Interviewer: How does a nanobody grip a site where exposed strands mix greasy side chains with arginines and acids, so that a charge suited to one neighbour may repel the next? That is the problem on this DRBM domain-containing protein.

The target sequence is: MDVVELMEWLAERGCSVVFKADGERAQGRRWMVIVTGGALGAEGFFRADLSSAEACVEAALEHLAKQQISPFT

The starting nanobody is: QLQLQESGPGLVKPSETLSLTCTVSGGPLLIEGYNWGWIRQPPGKGLEWIGDIDHTEEPEYNPSLENRVTISVDTSKNQFSLKLSSVTAADTAVYYCARFKKEGGLVTDSFVRGQGTLVTVSS

Folding the sequences together gives this model.
Amino acid sequence: MDVVELMEWLAERGCSVVFKADGERAQGRRWMVIVTGGALGAEGFFRADLSSAEACVEAALEHLAKQQISPFT
Amino acid sequence: QLQLQESGPGLVKPSETLSLTCTVSGGPLLIEGYNWGWIRQPPGKGLEWIGDIDHTEEPEYNPSLENRVTISVDTSKNQFSLKLSSVTAADTAVYYCARFKKEGGLVTDSFVRGQGTLVTVSS
């Protein structure tokens, strides 16, 4: 599952999703993901600062799985 | 027991700076594994993460706000603060200060927050 597919899947479930790459940041945290609300609940929230978009997707999917929310059932 | 209390003006004029302080009791601020920061909830909307700062005082900000936001720490008062410049009506929200659990590069919804304070941006 790529960034676009994950963002769409989360948006369909009412989440706000931001992905960002910033060339001014250190390589280990160049990428950011932020997910709030929707299927995570009214106070649901996570974010990560990681080295790649793929790492951010993996972190998001791992967090969703811990919440028993997964595109891969 | 850890407690967080927001303080600051409830009314701010457009184009001015929103300034809030969080006073923390029951624990020190700069501890590895925890980040301190701000979230807000506009009327009728979900939570929006504003930013947080780690135990080294290195901040991370929501990309949509990063050019207007500053978070800082005053360890002598056990406080941290939010400044959000150039506010508009879109910045009207309930503002919460919070402590987030951090594991590596991940910050999750395992947080403790204050009661929240409504800030209205109006002329």

Designer: It has to match shape and charge together. All the structures and effects I describe are model predictions, untested by experiment. Numbering runs sequentially along each chain rather than by an antibody scheme. Each trial makes one swap in the baseline, the best design so far.

Interviewer: Start with T108I. In the binder's CDR3 loop, T108 rests against target F46 and H63.

Designer: Predicted affinity is about the same, so the baseline stays. Isoleucine only grazes target F45, F46 and H63. It branches at the beta carbon as threonine does, which may make it an adequate substitute.

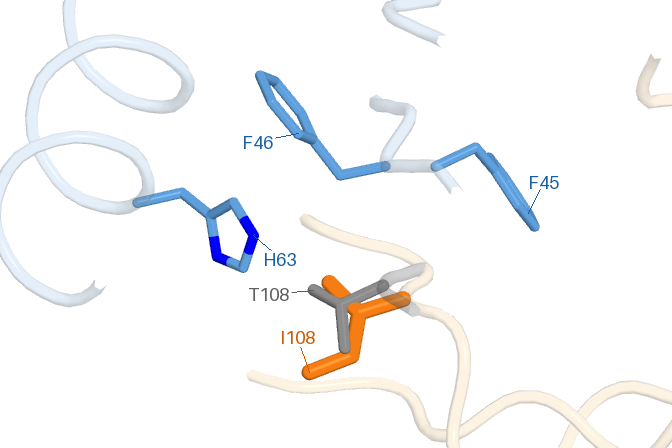
T108I beside target F45, F46 and H63, with the old side chain gray, the new one orange and target residues blue. Only one of the repeated predictions is pictured each time, with dashes for its possible hydrogen bonds; the text follows the consensus of the predictions, so the two can differ.

Interviewer: E60 in CDR2 forms salt bridges with target R25 and R29, and lies against R47 and D49. What does E60T do?

Designer: Predicted affinity increases greatly, and this becomes the baseline. Threonine hydrogen-bonds to target R25, R29 and D49 while still touching R47, and binder P63 gains contact with target I34. The likely benefit is removing a negative charge beside D49 while keeping a polar partner for the arginines.

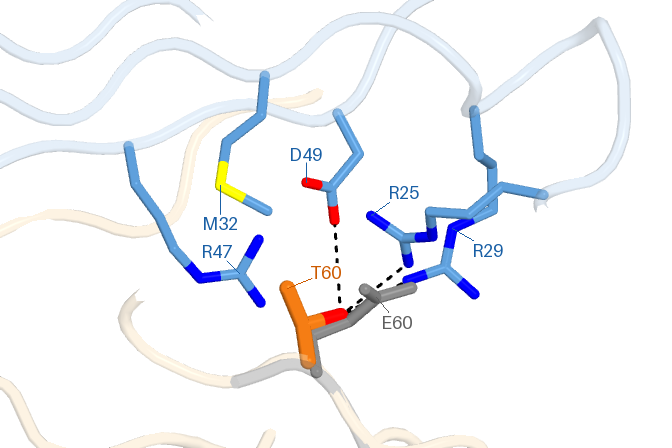
E60T with target R25, R29, M32, R47 and D49.

Interviewer: F100 in CDR3 sits against target F45. What about F100Y?

Designer: Predicted affinity decreases sharply, and no reliable bound arrangement emerges. The added hydroxyl may be hard to accommodate in a nonpolar contact, though there is no dependable structure to confirm that.

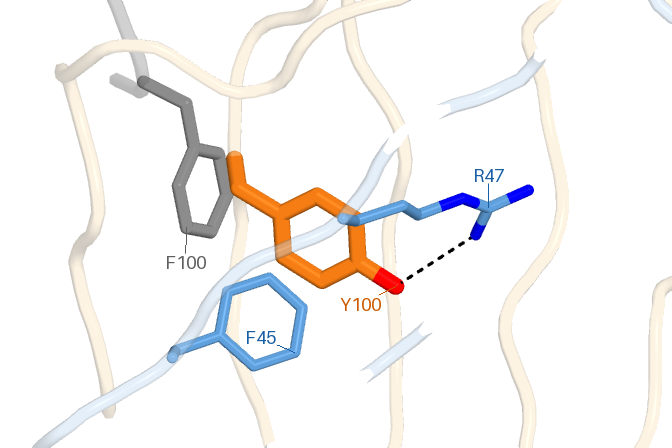
F100Y with target F45 and R47.

Interviewer: And D52I? That CDR2 aspartate makes a salt bridge with target R47.

Designer: There is a large decrease in predicted affinity, and the binder cannot be placed with confidence. Isoleucine has no charge to offer, so it probably leaves the arginine poorly compensated.

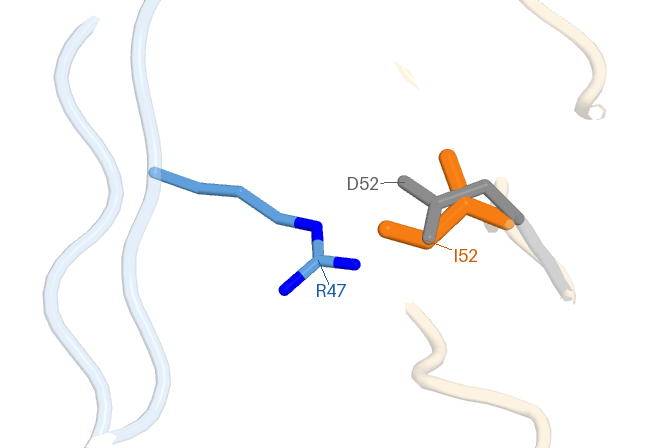
D52I overlaid on the baseline pose, with target R47.

Interviewer: How does D52G fare, replacing the same partner of target R47?

Designer: Predicted affinity again decreases steeply, with the pose uncertain. Since a bulky side chain and no side chain both do badly, the missing carboxylate is the likely common cause.

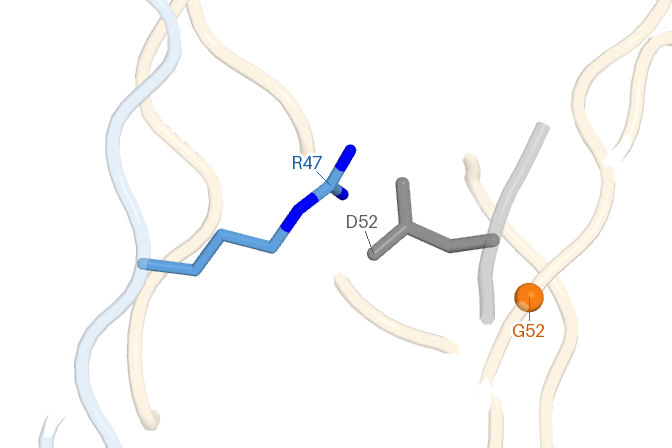
D52G with target R47.

Interviewer: P59 in CDR2 only brushes target R25. What happens with P59Y?

Designer: Predicted affinity is essentially unchanged, and proline stays. Tyrosine also just skims R25, suggesting that this side chain contributes little to the interface.

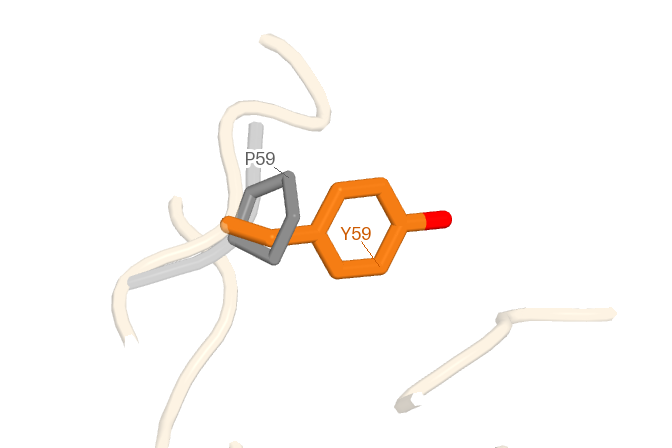
P59Y, with no target residue near enough to draw.

Interviewer: Take F100T, which replaces the ring lying against target F45.

Designer: Predicted affinity decreases. Threonine still reaches F45, but contacts rearrange elsewhere, with binder E58 no longer resting on target R29, nor binder L106 on target H63. A small, polar side chain probably covers F45 less well.

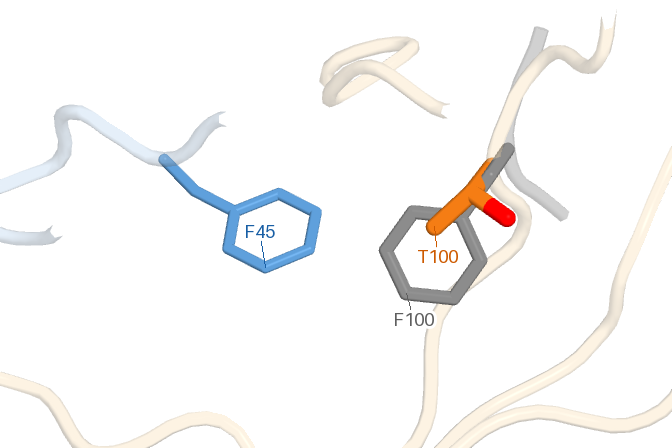
F100T with target F45.

Interviewer: In the baseline, CDR2 residue D54 pairs with target R29. What follows from D54K?

Designer: A large decrease in predicted affinity, with no trustworthy pose. Reversing the charge presumably turns attraction to the arginine into repulsion.

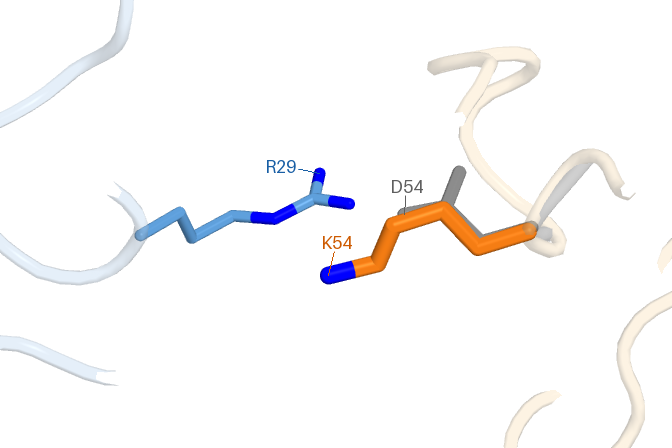
D54K overlaid on the baseline pose, with target R29.

Interviewer: V107 in CDR3 touches target F45 and R47, and its backbone hydrogen-bonds to that of R47. What about V107D?

Designer: Predicted affinity decreases greatly. Aspartate finds no stable partner, the binder shifts, and its W49 and T60 lose contact with target R47. Even near an arginine, an acid seems unsuited to a position that supplies nonpolar contact and backbone pairing.

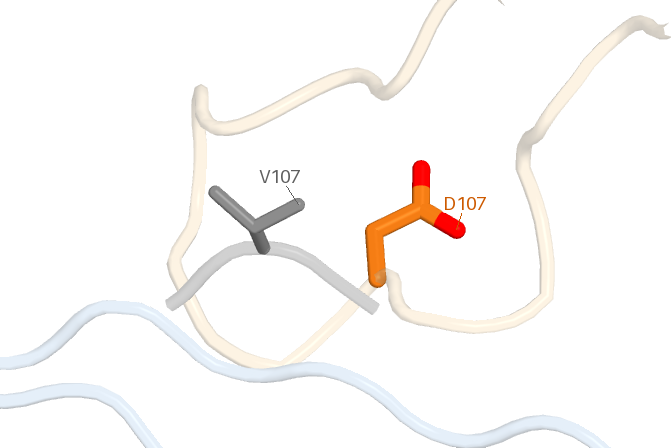
V107D with the two binders overlaid and no target residue near enough to draw.

Interviewer: And V107W, at that same contact with target F45 and R47?

Designer: Here too predicted affinity decreases sharply, and the binding geometry is unresolved. Being hydrophobic is apparently not enough. Tryptophan may be too large to let the two backbones meet.

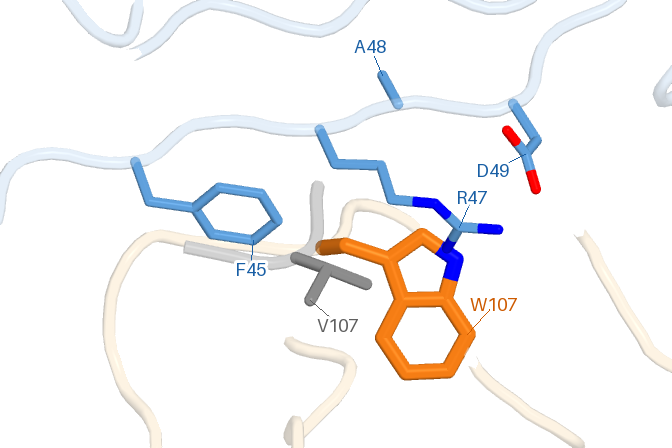
V107W with target F45, R47, A48 and D49.

Interviewer: Binder T108 now leans on target H63. How does T108N compare?

Designer: It decreases predicted affinity. Asparagine makes only glancing contact with target F45 and F46 and leaves H63. Losing threonine's compact, branched shape may loosen the fit.

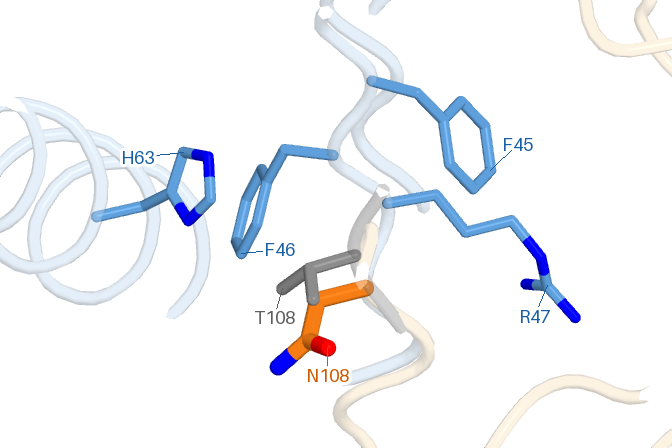
T108N with target F45, F46, R47 and H63.

Interviewer: G104 in CDR3 has no consistent contact with the target. What does G104R bring?

Designer: Predicted affinity increases, so R104 joins T60 in the baseline. The arginine forms a salt bridge with E62 on a target helix. The target's positive K66 is close by, but the new attraction appears to outweigh that repulsion.

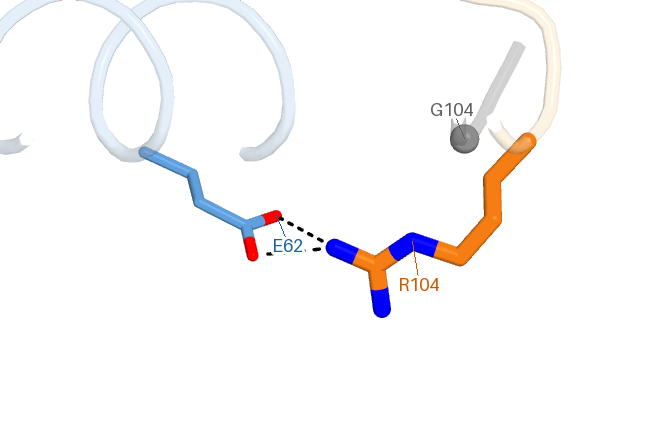
G104R with target E62.

Interviewer: On this baseline, binder T108 still touches target H63. What about T108L?

Designer: Predicted affinity decreases. Leucine contacts target F46 and H63, but binder L106 loses its hold on F46. Leucine branches farther out than threonine or isoleucine, so it may compete with L106 for space.

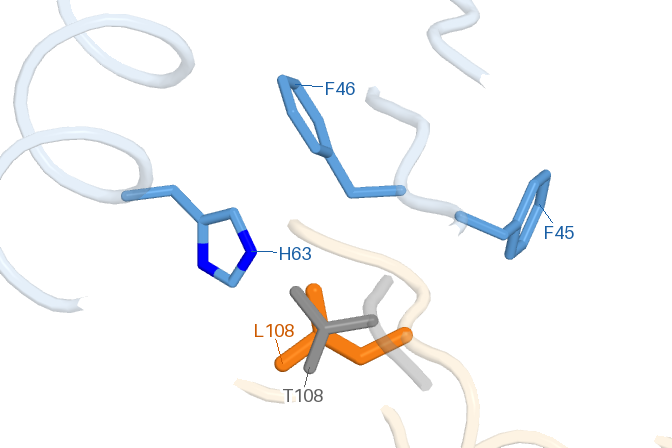
T108L with target F45, F46 and H63.

Interviewer: L106 itself, in CDR3, lies against target F46 and H63. What happens with L106F?

Designer: The swap decreases predicted affinity. Phenylalanine instead meets target R29 and D49, pairing with the D49 backbone. The backbone bond to target R47 passes from binder V107 to T108. The loop seems to slip by one residue into a less favorable alignment.

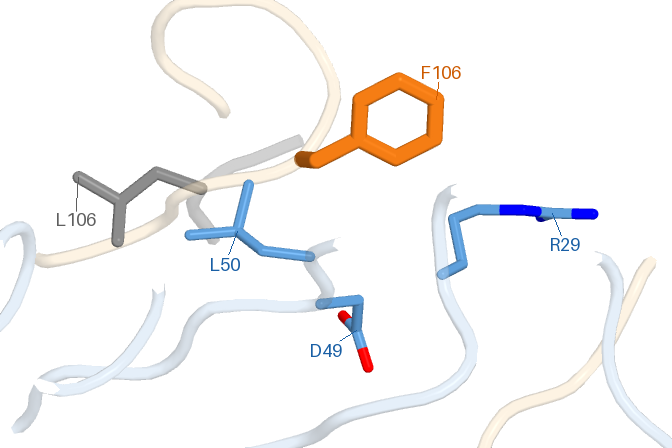
L106F with the two binders overlaid, beside target R29, D49 and L50.

Interviewer: Y61 in CDR2 makes only faint contact with target M32. And Y61K?

Designer: Predicted affinity decreases. Lysine touches M32 just as lightly, and binder D109 gains contact with target F45, so the contacts do not explain the loss.

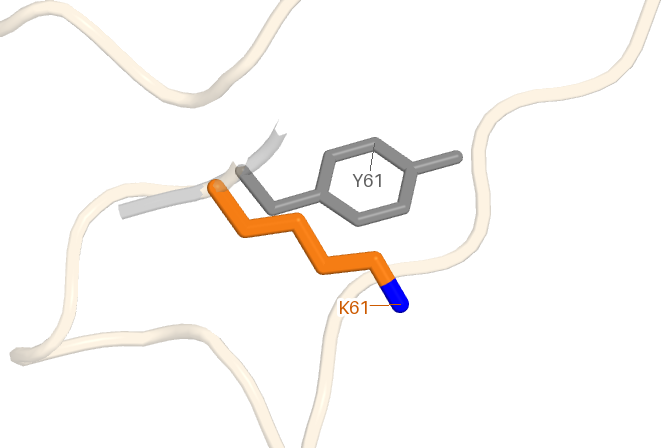
Y61K, with no target residue near enough to draw.

Interviewer: Binder T60 currently hydrogen-bonds to target R29 and rests on R47. What does T60W do?

Designer: It brings a large decrease in predicted affinity. Yet tryptophan spreads across target R25, R29, R47 and D49, and binder D54 and E58 gain salt bridges. Those contacts alone do not account for the result. Perhaps the big ring shields charged groups from water without satisfying them.

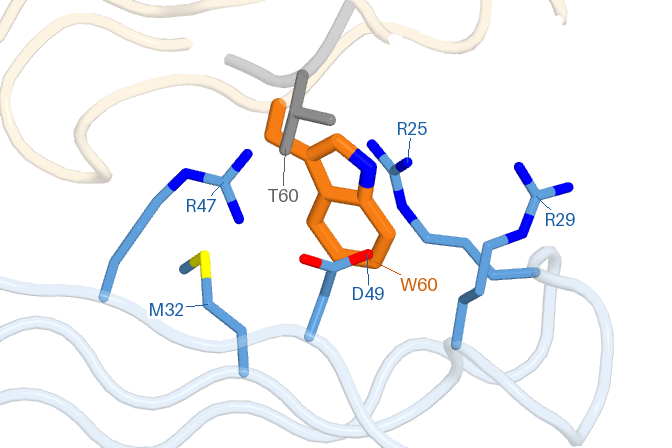
T60W with target R25, R29, M32, R47 and D49.

Interviewer: How about F100L, at the binder's contact with target F45?

Designer: Predicted affinity holds roughly steady, and the baseline keeps phenylalanine. Leucine maintains the F45 contact, which binder D109 now makes too. Alongside tyrosine and threonine, this suggests that the position needs nonpolar bulk but not necessarily a ring.

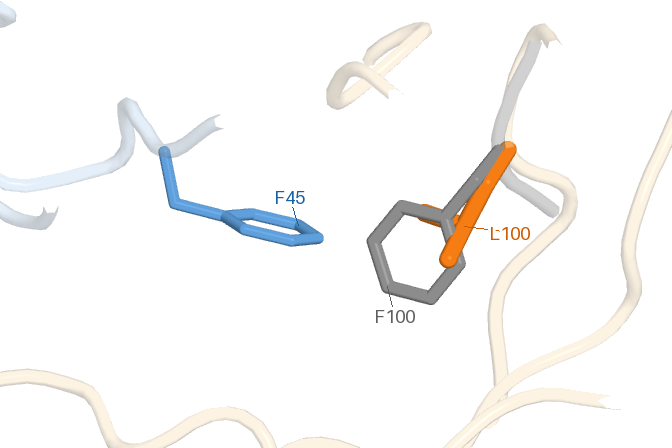
F100L with target F45.

Interviewer: D109 in CDR3 shares a backbone hydrogen bond with target F45. What comes of D109N?

Designer: Predicted affinity increases, and N109 enters the baseline. Asparagine keeps that bond and adds one to the backbone of target E43. Its amide can donate a hydrogen bond where aspartate cannot, and shedding a negative charge near E43 may also help.

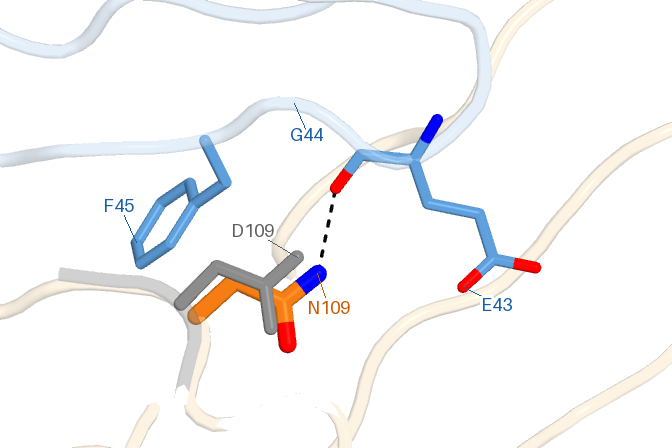
D109N with target E43, G44 and F45.

Interviewer: And L106P, replacing the binder leucine that meets target F46 and H63?

Designer: Predicted affinity decreases steeply. Proline touches target L50 instead, and the binder moves. Its W49 and T60 leave target R47, and its E58 loses the salt bridge to target R29. Proline's constrained backbone probably distorts the stretch that pairs with the target strand.

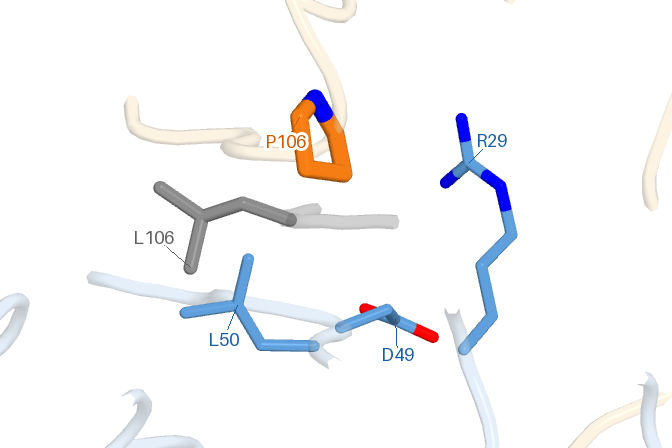
L106P with the two binders overlaid, beside target R29, D49 and L50.

Interviewer: Which design ranks highest overall?

Designer: The one carrying E60T, G104R and D109N, whose predicted affinity is far above that of the start. Its sequence is: QLQLQESGPGLVKPSETLSLTCTVSGGPLLIEGYNWGWIRQPPGKGLEWIGDIDHTEEPTYNPSLENRVTISVDTSKNQFSLKLSSVTAADTAVYYCARFKKERGLVTNSFVRGQGTLVTVSS

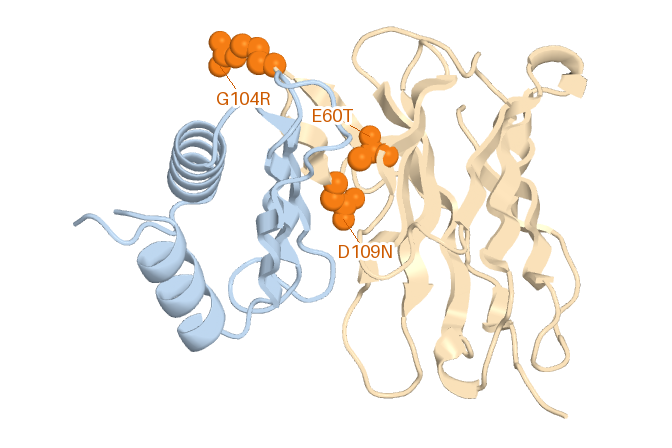
The whole final complex, with the target pale blue, the binder pale orange and the side chains changed by E60T, G104R and D109N as orange spheres.

Interviewer: So what does this target want from a binder?

Designer: The predictions favor a CDR3 that lies along the target strand, with binder V107 and N109 bonding to the backbones of target R47 and F45. That stretch prefers leucine at 106, a compact nonpolar residue at 107, a beta-branched one at 108 and a neutral amide at 109. Phenylalanine or leucine at binder position 100 covers target F45, and arginine at 104 reaches target E62.

Facing the target's arginines, they favor keeping the binder's acids at 52, 54 and 58, with a small, neutral, polar residue at 60, near target D49. The framework contributes too, though no trial varies it. Binder W49 lies on target I34, F45 and R47, and binder P63 on target K20, M32 and I34, while binder E66 and R113 pair with target K20 and E43, respectively.

In the binder, the predictions argue against removing the acid at 52, putting lysine at 54 or 61, adding polarity at 100 or an acid at 107, and placing large rings at 60, 106 or 107. They also disfavor proline at 106 and leucine or asparagine at 108. Extra contacts appear to help only when they suit the neighbouring charges and leave the backbone pairing in place.